# Reading an Antibody Interface on an Iron-Molybdenum Cofactor Biosynthesis Domain Protein

The surface covered by this antibody is a mixed one: greasy side chains sit beside lysines, and between them run glycine-rich stretches where the target's backbone lies open to a partner. The target is the dinitrogenase iron-molybdenum cofactor biosynthesis domain-containing protein from a Chloroflexota bacterium, and the binder is an antibody Fv, a heavy and a light variable domain. Structures and binding outcomes alike are computed estimates; nothing here has been measured.

Target sequence: MTELSEKKLIAVGVNLDGHIWEEHLGMAPQFYIYDLTGRLLEKRPNPYGANVKGSKHHGNPKLIVELLPECGVFIARAMGKAGQLKDLGINPVITQAPDPDAAVKRFLGNG

Starting antibody, heavy and light chains: VH: QVQLVQSGAEVKKPGASVKVSCKASGYTFTDLQIHWVRQAPGQGLEYMGWILALNGLTNYAQKFQGRVTMTRDTSISTVYMEVRRLRSDDTAVYYCATLKYETSVWGQGTLVTVSS VL: DIVMTQSPSSLSASVGDRVTITCRASQNIENMLHWYQHEPGKAPKLLIYAANNLAGGVTSRFSGSGSGTDFTLTISTLQPEDFATYYCLQQYSFPLTFGGGTKVDIK

In silico complex, binder last:
């Protein structure tokens, strides 16, 4: 429980072409991981992404939280299970920003 | 109706600490991002940082990094802002606020006076 | 940090005057610029958000314009209740930063 309060990074759901994933976060092909200064640290493949042949995920938020253990904020165009993320201590953010860098910058300035 | 109600004025000596509270009502506390802003006498508004009510994540403006700590207690829908090692130039009115795009809600302000 | 340079720092005006206040950002902030009115003893009040949108309950005497780096707040016909200090605020990137303020006094 105290470990969730130490999750300092930000994850953005991203398509393979570098644009923000347009559907539910859990199906994003990859995640871009940022720090609180807005610096991109990592592009992490999602084994449950819509692009993975034979993927059997169903948008389970626990699986995504486990993939992103260092992140306390998830940014996406859409989330079907935001309430479950909140229960796990993850702050969900829905964004209209044009790209992942802009989405993080906007969150850091106004949520 | 959304409201932020702050603790009362304080008088402190240099070197002490002050902890200002900000109680939220009228909406779901864990959805809030609370910003802190201060104004020294005769000066402009100065941004300090924010806290997420849900998980306690904070981000501080560089000037305050290391001297300011923001915390929250979800059981009473309250955030706290603490300034340590107070100096006379920390004398200011301190505000908590929600700063969304189209709206803002501000606490009434808390005067902190630092004098020897 | 994004520096917001606000001009003038003060001005004197009469009721009925048209007042113009400018704010310049040290880098492109798109339209992420807000205008606040601040009276001593009260909390700041949002007037204009995202450069040119009137906040709820704010009189249409206030208007905003600009984008990128140069922004303007206009009060078309100054009223007695408008004598206050005005601040621009950028919300483009952390940390949020205010302009230095413009005090509008009675001439």
């Amino acid at each position: 429980m105290t470990e969730l309060s130490e999750k300092k990074l930000i994850a953005v759901g991203v398509n393979l072409d570098g644009h923000i994933w347009e559907e539910h976060l859990g199906m994003a092909p990859q995640f871009y991981i940022y720090d609180l200064t807005g610096r991109l640290l990592e592009k992490r493949p999602n084994p449950y992404g819509a692009n993975v042949k034979g993927s059997k995920h169903h948008g389970n938020p626990k699986l995504i939280v486990e993939l992103l253990p260092e992140c306390g904020v998830f940014i996406a165009r859409a989330m079907g299970k935001a309430g479950q993320l909140k229960d796990l201590g993850i702050n969900p953010v829905i964004t209209q920003a044009p790209d992942p860098d802009a989405a993080v910058k906007r969150f850091l300035g106004n949520g | 109706q959304v409201q932020l109600v702050q603790s009362g004025a304080e008088v402190k000596k240099p070197g002490a600490s002050v902890k200002v509270s900000c109680k939220a009502s009228g909406y779901t506390f864990t959805d809030l991002q609370i910003h802190w802003v201060r104004q020294a006498p005769g000066q402009g508004l100065e941004y300090m940082g924010w806290i997420l009510a849900l998980n306690g994540l904070t981000n501080y403006a560089q000037k305050f990094q290391g001297r300011v700590t923001m915390t929250r207690d979800t059981s009473i829908s309250t955030v706290y802002m603490e300034v340590r090692r107070l100096r006379s130039d920390d004398t200011a009115v301190y505000y908590c606020a929600t700063l969304k795009y189209e709206t803002s809600v501000w606490g009434q302000g808390t005067l902190v006076t630092v004098s020897s | 940090d994004i520096v917001m340079t606000q001009s003038p720092s003060s001005l004197s005006a009469s009721v009925g005057d048209r007042v113009t206040i400018t704010c310049r950002a040290s880098q492109n902030i798109e339209n992420m610029l807000h205008w606040y009115q601040h009276e001593p003893g009260k909390a700041p009040k949002l007037l204009i958000y995202a450069a040119n949108n009137l906040a709820g309950g704010v009189t249409s005497r206030f208007s905003g314009s600009g984008s990128g780096t140069d922004f303007t707040l206009t009060i078309s016909t100054l009223q007695p209740e408008d004598f206050a200090t005005y601040y621009c605020l950028q919300q483009y990137s952390f940390p949020l930063t205010f302009g230095g303020g413009t005090k509008v006094d009675i001439k």

Residues are numbered sequentially along each chain, so the numbers may differ from standard antibody schemes. In the starting model, the heavy chain covers most of the site. Heavy Asp31 forms a salt bridge with target Lys86, and heavy Gln33 hydrogen-bonds to the backbone of target Gly111. Heavy Trp50 and Leu52 lie against target Phe107, with Trp50 also reaching Leu108 and Leu52 reaching Asn91. Heavy Leu54 meets Lys86, Ile90 and Asn91; heavy Leu57 meets Lys8 and Leu36. Heavy Asn55 and Asn59 hydrogen-bond to exposed backbone, at Gly72 and Gly89 for the first and at Leu36 for the second. The light chain closes over the target's C-terminal end through its third loop, where Gln91, Tyr92, Ser93, Phe94 and Leu96 touch residues between Lys105 and Asn110.

Each variant below is compared with the parent sequence, meaning the best design so far.

1. The first variant combines heavy Leu54→Tyr with light Met32→Glu. Heavy Leu54, in the second heavy loop, packs against target Lys86, Ile90 and Asn91, while light Met32, in the first light loop, has no steady target contact. Scored against the parent sequence, the variant's predicted binding is judged far worse, and the parent is kept. The model settles on no dependable arrangement, so no new contacts can be read. A plausible reason is that tyrosine's large ring does not fit where the smaller leucine sat, though the pair leaves the share of each change open.

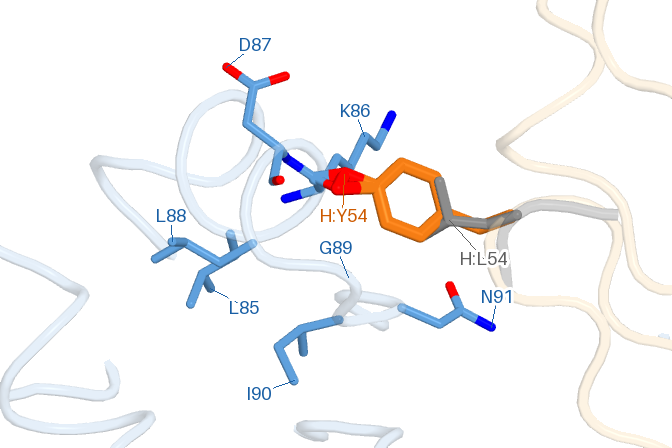
Heavy Leu54→Tyr near target Lys86, Ile90 and Asn91, with the old side chain in gray, the new one in orange and the target's residues in blue. The close-ups each come from a single predicted structure, whose polar contacts are dashed; the text counts only contacts that most of the models share.

2. Here heavy Leu52→Phe is paired with light Tyr92→Leu. Heavy Leu52 packs on target Asn91 and Phe107; light Tyr92 both packs on target Lys105 and hydrogen-bonds to it. With these two changes, the binder ends up binding far worse by prediction, and the parent sequence stands. The new interface is not modelled with confidence. Leucine at light 92 has no polar group in its side chain with which to replace tyrosine's hydrogen bond, which may contribute, but the effect of phenylalanine at heavy 52 cannot be separated from it.

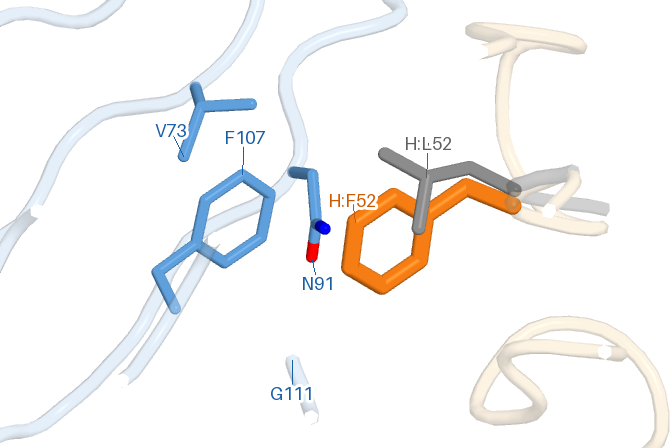
Heavy Leu52→Phe beside target Val73, Asn91 and Phe107.

3. This variant places an acid on each chain: heavy Leu57→Glu and light Gln91→Glu. Heavy Leu57 packs on target Lys8 and Leu36. Light Gln91 hydrogen-bonds to the backbone of target Gly109 and packs on Asn110. Introduced together, the changes strongly impair predicted binding, and the parent sequence remains. No trustworthy placement emerges for either glutamate. A negative charge might seem welcome near Lys8, but leucine also lies against apolar Leu36, and losing that greasy match is a likely cost. How much light Glu91 adds is unknown.

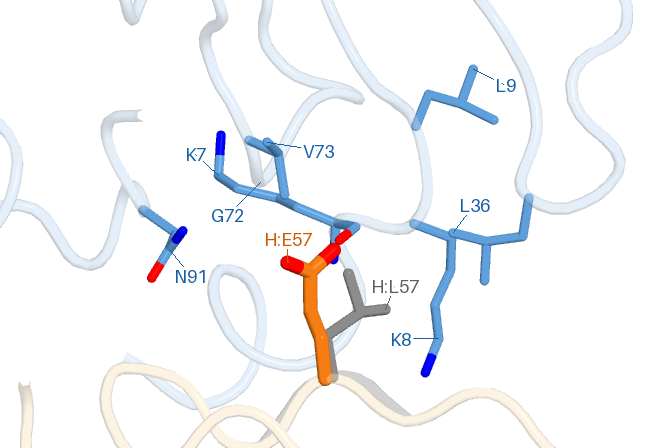
Heavy Leu57→Glu, laid onto the parent's pose, near target Lys8 and Leu36.

4. A single change, heavy Gln33→Tyr, alters the first heavy loop. Gln33 hydrogen-bonds through its side chain to the backbone of target Gly111, near the C-terminal end of the chain. Scored against the parent sequence, this variant is predicted to bind far worse, so glutamine stays. The modelled interface is too uncertain to show what Tyr33 touches. Tyrosine can also form hydrogen bonds, so polarity alone is a poor explanation; the bulk of its rigid ring is a more likely problem.

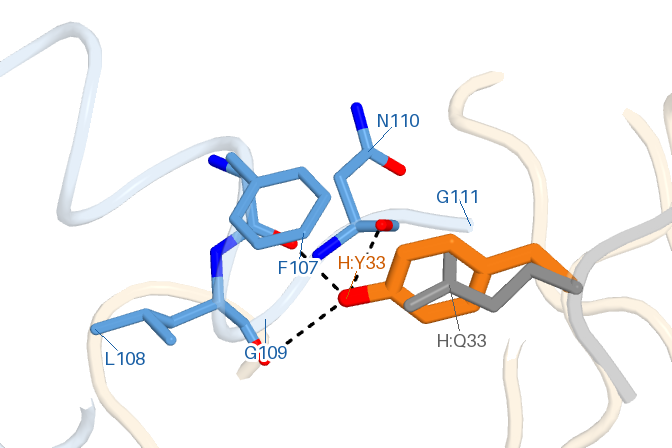
Heavy Gln33→Tyr beside target Phe107, Asn110 and Gly111.

5. Heavy Leu54→Phe is made alone. The leucine it replaces packs on target Lys86, Ile90 and Asn91. As for this change, the binder ends up binding far worse in the prediction, and the parent sequence is retained. The contacts of Phe54 cannot be read reliably from the model. Phenylalanine is as greasy as the site could ask, so the likely difficulty is size: an aromatic ring needs more room than leucine's branched chain. Because nothing else changes, the large predicted loss belongs to this substitution.

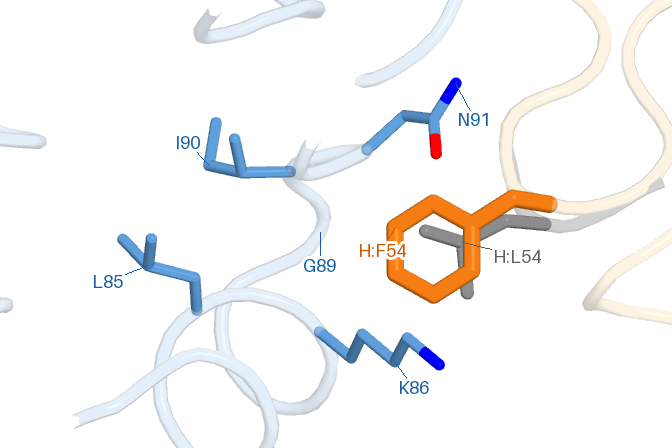
Heavy Leu54→Phe near target Lys86, Ile90 and Asn91.

6. Heavy Leu52→Thr exchanges an apolar side chain for a smaller one with a hydroxyl group. Leu52 packs on target Asn91 and Phe107. When introduced into this binder, the change has about no effect on predicted binding, and the parent sequence, with Leu52, is kept. Thr52 now hydrogen-bonds to target Asn91, and neighbouring heavy Asn55 gains a hydrogen bond to the same residue. These polar contacts probably offset the apolar packing given up against Asn91 and Phe107.

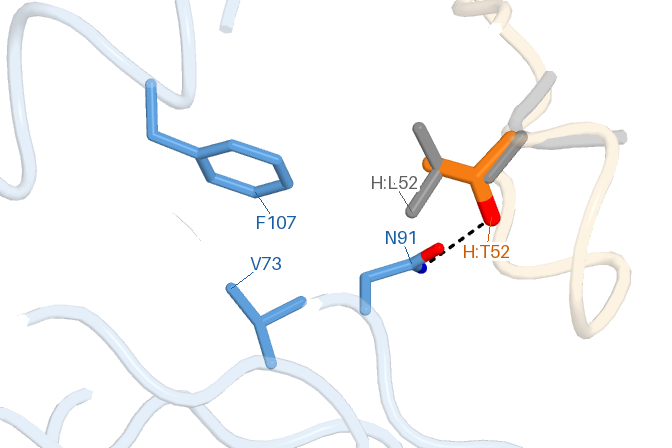
Heavy Leu52→Thr beside target Val73, Asn91 and Phe107.

7. On the light chain, Phe94→Trp changes the third loop, where Phe94 packs on target Leu108. Scored against the parent sequence, the variant is judged better in predicted binding, and Trp94 is carried forward. The tryptophan rests on the same leucine. Two contacts disappear elsewhere, heavy Trp50 with Leu108 and light Ser93 with Lys105, so the gain does not come from a longer list of contacts. One inference is that the larger aromatic surface makes a better cover for apolar Leu108.

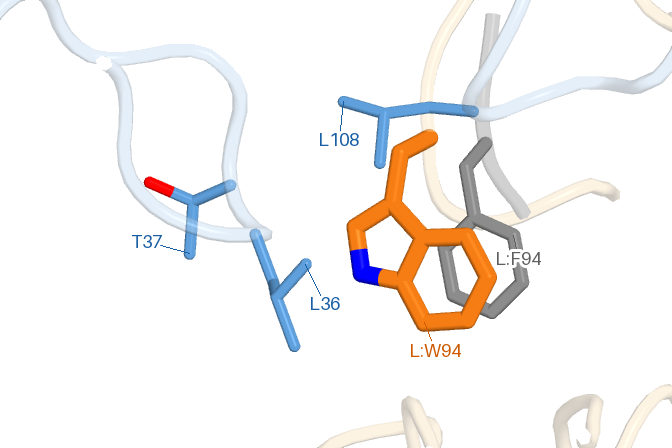
Light Phe94→Trp near target Leu36, Thr37 and Leu108.

8. Two changes fall in the second heavy loop: Leu52→Pro and Asn59→Gly. In the parent sequence, which now carries light Trp94, Leu52 packs on target Asn91 and Phe107, while Asn59 packs on Leu36 and hydrogen-bonds to its backbone. With both changes, the binder ends up binding far worse by prediction, and neither is kept. The interface can no longer be modelled dependably. Glycine has no side chain with which to replace asparagine's contacts, a likely part of the loss, while proline's contribution remains unresolved.

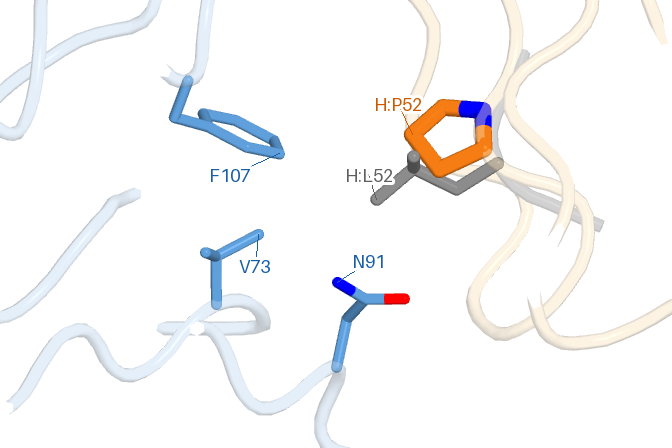
Heavy Leu52→Pro, laid onto the parent's pose, near target Val73, Asn91 and Phe107.

9. Heavy Leu54→Tyr is joined here by light Trp94→Ile. Leu54 packs on target Lys86 and Asn91, and Trp94 packs on Leu108. Introduced together, the changes strongly impair predicted binding, and the parent sequence stands. The antibody is modelled in a different position altogether: Tyr54 packs against target Glu42, Lys43, Arg44 and Pro45 and hydrogen-bonds to the backbone of Lys43, while Ile94 meets Leu63 and Glu66. The original site may be losing its hold because Tyr54 is too bulky there and Ile94 lacks an aromatic ring, but the pair cannot assign the blame.

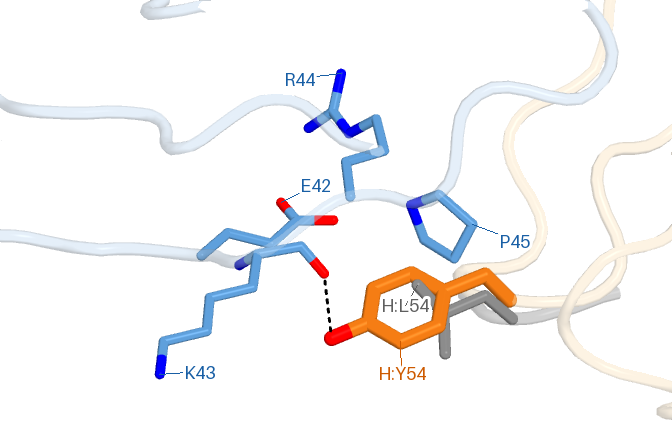
Heavy Leu54→Tyr near target Glu42, Lys43, Arg44 and Pro45, with the old binder laid onto the new pose.

10. Heavy Asn59→Arg replaces a compact amide with a long, positively charged side chain. Asn59 packs on target Leu36 and hydrogen-bonds to its backbone. Scored against the parent sequence, the variant's predicted binding is judged far worse, and Asn59 is kept. The model gives no reliable account of where Arg59 goes. Arginine can form hydrogen bonds, so the trouble more likely lies in its length and charge beside an apolar leucine.

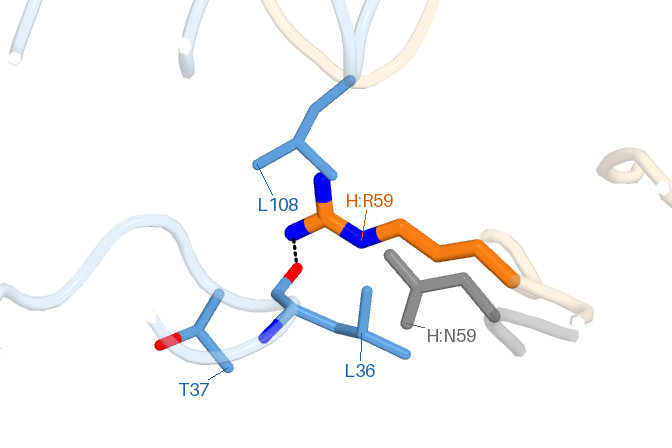
Heavy Asn59→Arg near target Leu36, Thr37 and Leu108.

11. Heavy Gln33→Lys returns to the first heavy loop. In the present parent sequence, Gln33 packs on target Asn110. As for this change, the binder ends up binding better by prediction, and Lys33 joins the parent sequence. The lysine hydrogen-bonds to the backbone of Phe107 and Asn110 and packs along Phe107, Asn110 and Gly111. Light Ser93 also regains its contact with Lys105. A long, flexible chain ending in a charged, polar group probably suits this stretch of open backbone.

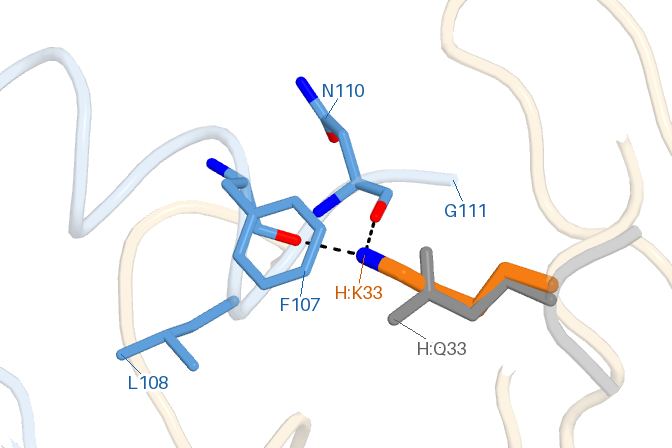
Heavy Gln33→Lys beside target Phe107, Asn110 and Gly111.

12. This variant joins heavy Leu54→Glu to light Tyr92→Gln. Leu54 packs on target Lys86, Ile90 and Asn91, and Tyr92 packs on Lys105. When introduced into this binder, the two changes strongly impair predicted binding, and the parent sequence is unchanged. Glu54 still lies against Lys86 and Asn91 but no longer meets Ile90; Gln92 makes only marginal contact with Lys105, and light Ser93 loses that lysine too. The loss of apolar and aromatic packing is the likeliest cause, even with an acid placed beside a lysine, but the two positions are not separated.

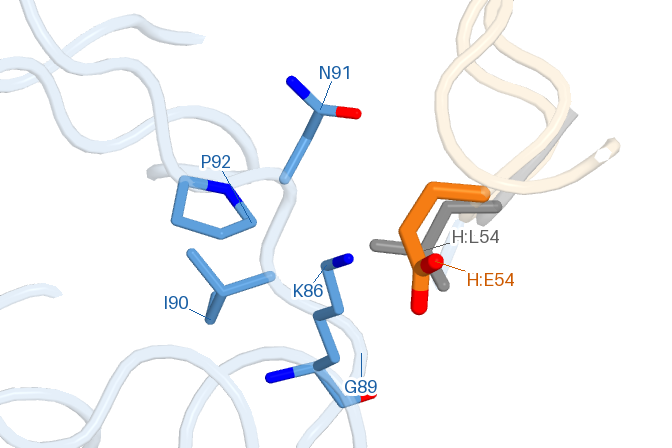
Heavy Leu54→Glu near target Lys86, Ile90 and Asn91.

13. Heavy Lys33→Ser is paired with heavy Asn59→Thr. Lys33 hydrogen-bonds to the backbone of target Phe107 and Asn110 and packs on both as well as on Gly111; Asn59 packs on Leu36 and hydrogen-bonds to its backbone. Scored against the parent sequence, the variant is predicted to bind far worse, and both original residues stay. Its contacts are left undefined by an unreliable model. Serine is polar but much shorter than lysine, so lost reach is a reasonable suspicion, with the part played by Thr59 unknown.

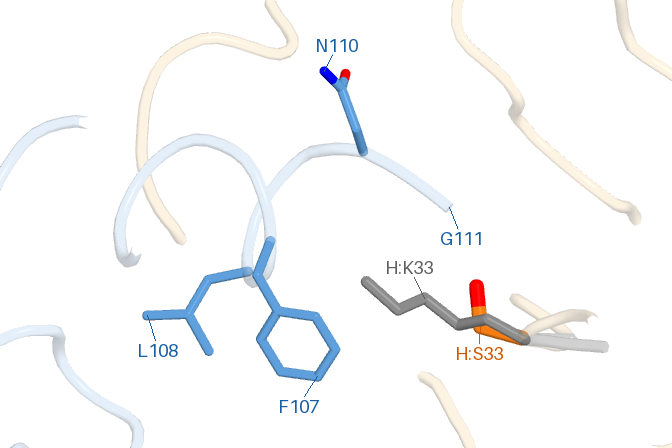
Heavy Lys33→Ser, laid onto the parent's pose, near target Phe107, Asn110 and Gly111.

14. Heavy Asn59→Pro stands alone. The asparagine packs on target Leu36 and hydrogen-bonds to its backbone. With proline there, the binder ends up binding worse in the prediction, a plain loss rather than a large one, and the parent sequence is kept. Pro59 still packs on Leu36, but the hydrogen bond is gone, and light Ser93 loses its contact with Lys105. Proline's side chain has no polar group, so the missing hydrogen bond is the probable reason.

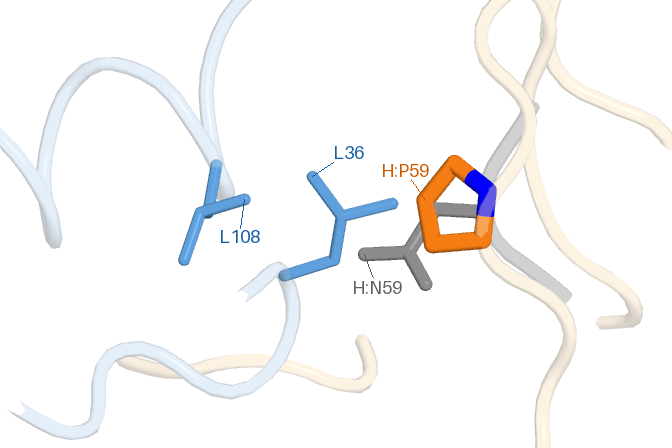
Heavy Asn59→Pro beside target Leu36 and Leu108.

15. Heavy Lys33→Ile removes the charge and the polar end of the side chain. Lys33 hydrogen-bonds to the backbone of target Phe107 and Asn110 and packs on Phe107, Asn110 and Gly111. When introduced into this binder, the change strongly impairs predicted binding, and lysine remains. Ile33 makes no more than a glancing contact with Phe107. Its short, apolar side chain cannot replace lysine's hydrogen bonds, which is the likely cause of the loss.

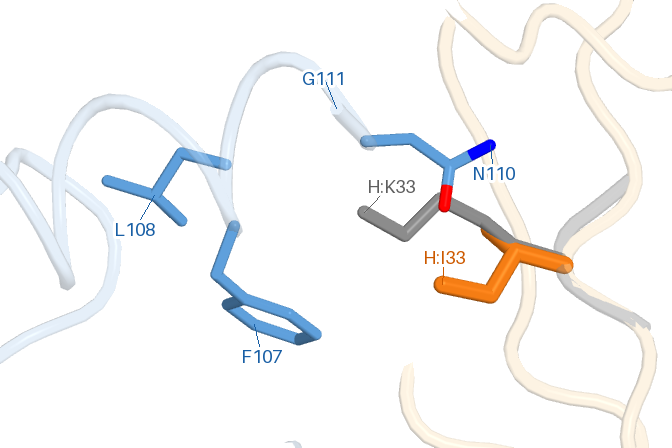
Heavy Lys33→Ile near target Phe107, Asn110 and Gly111.

16. Two leucines of the second heavy loop become aromatic: Leu54→Tyr and Leu57→Phe. Leu54 packs on target Lys86, Ile90 and Asn91; Leu57 packs on Lys8 and Leu36. Scored against the parent sequence, the variant's predicted binding is judged far worse, and both leucines stay. No firm picture of the new contacts is available. Added bulk is a sensible suspect, but the experiment cannot say how well Phe57 would be tolerated alone.

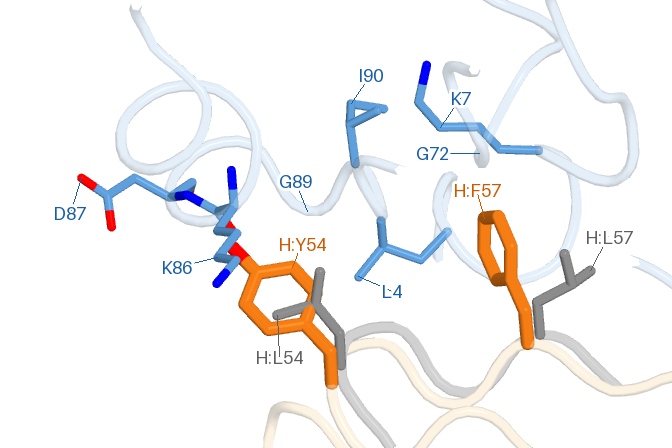
Heavy Leu54→Tyr and Leu57→Phe, laid onto the parent's pose, near target Lys7, Lys86 and Ile90.

17. This variant combines heavy Thr58→Pro, in the second loop, with heavy Tyr101→Met, in the third. Both old residues lie at the margin: Thr58 just reaches target Leu36, and Tyr101 just reaches Asn110. With the two changes, the binder ends up binding better by prediction, and both are carried forward. Pro58 and Met101 have the same slight contacts as the residues they replace. The contacts therefore do not explain the gain, and the pair does not show which change supplies it.

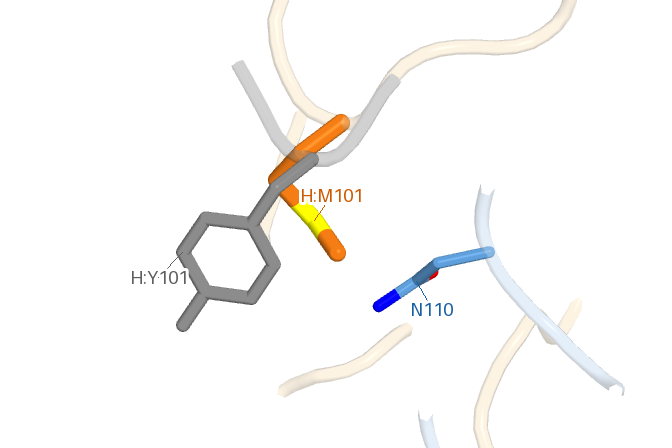
Heavy Tyr101→Met near target Asn110.

18. Heavy Pro58→Gly exchanges the most constrained residue for the most flexible. Pro58 has only a slight contact with target Leu36. When introduced into this binder, the change has about no effect on predicted binding, and the parent sequence keeps Pro58. Gly58 grazes Leu36 in the same way. With so little contact on either side, the side chain here probably matters little, at least between proline and glycine.

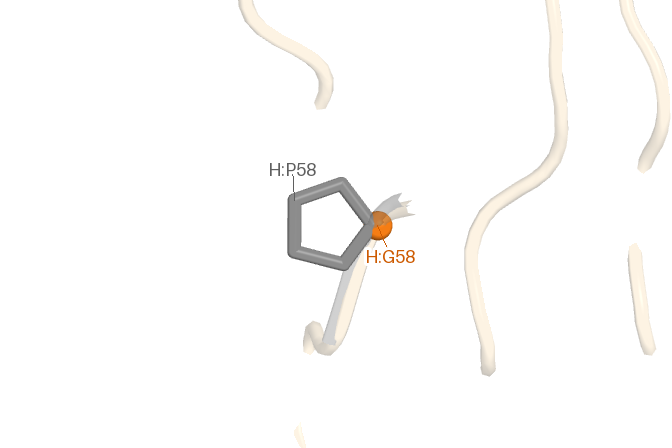
Heavy Pro58→Gly, at a point where no target residue is close enough to be drawn.

The overall best design is therefore the parent sequence reached in paragraph 17. It carries heavy Gln33→Lys, Thr58→Pro and Tyr101→Met together with light Phe94→Trp, and it is predicted to bind far better than the starting antibody.

Final antibody, heavy and light chains: VH: QVQLVQSGAEVKKPGASVKVSCKASGYTFTDLKIHWVRQAPGQGLEYMGWILALNGLPNYAQKFQGRVTMTRDTSISTVYMEVRRLRSDDTAVYYCATLKMETSVWGQGTLVTVSS VL: DIVMTQSPSSLSASVGDRVTITCRASQNIENMLHWYQHEPGKAPKLLIYAANNLAGGVTSRFSGSGSGTDFTLTISTLQPEDFATYYCLQQYSWPLTFGGGTKVDIK

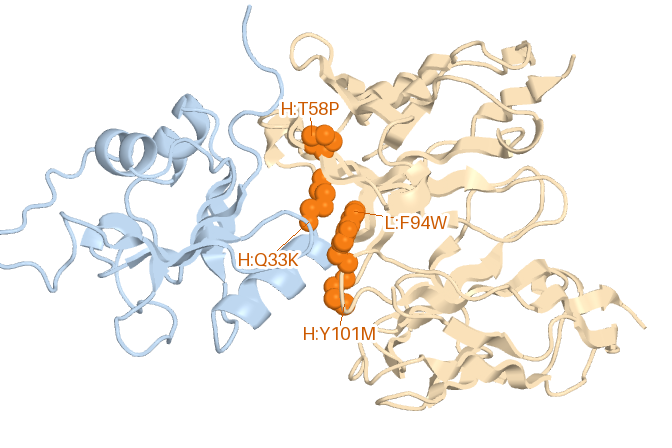
The whole final complex, with the target in pale blue, the binder in pale orange and the side chains that differ from the start as orange spheres.

What does this target want from a binder? The predictions favor a long, flexible, polar side chain at heavy 33, facing the backbone of target Phe107 and Asn110. Lysine does best there; tyrosine and isoleucine each fare far worse alone, and serine fails only in company with another change. At heavy 54, beside Lys86, Ile90 and Asn91, they favor leucine. Phenylalanine alone brings a large loss, and the variants with tyrosine or glutamate, always paired with other changes, point the same way.

At heavy 59, a compact side chain that can both hydrogen-bond to the backbone of Leu36 and rest against it is favored. Asparagine does this; arginine is far worse and proline plainly worse, while glycine and threonine were tried only in pairs. Heavy 52 is more forgiving, since leucine and threonine are predicted to be equivalent by different contacts, though phenylalanine and proline remain doubtful. Leucine at heavy 57 suits Lys8 and Leu36, with glutamate and phenylalanine both suspect but never isolated.

On the light chain, a broad aromatic at position 94 is favored over Leu108, with tryptophan ahead of phenylalanine. Tyrosine at 92 is worth keeping against Lys105, although its replacements were always paired. Heavy Asp31, Trp50 and Asn55 were never changed; their modelled salt bridge, packing and backbone hydrogen bonds are reasons to preserve them, not proof that they are the best choices. The predictions advise against forcing bulk into heavy 54 or giving up the polar reach of heavy 33. They also show that a contact list is an incomplete guide, because the paired change at heavy 58 and 101 helps without altering it.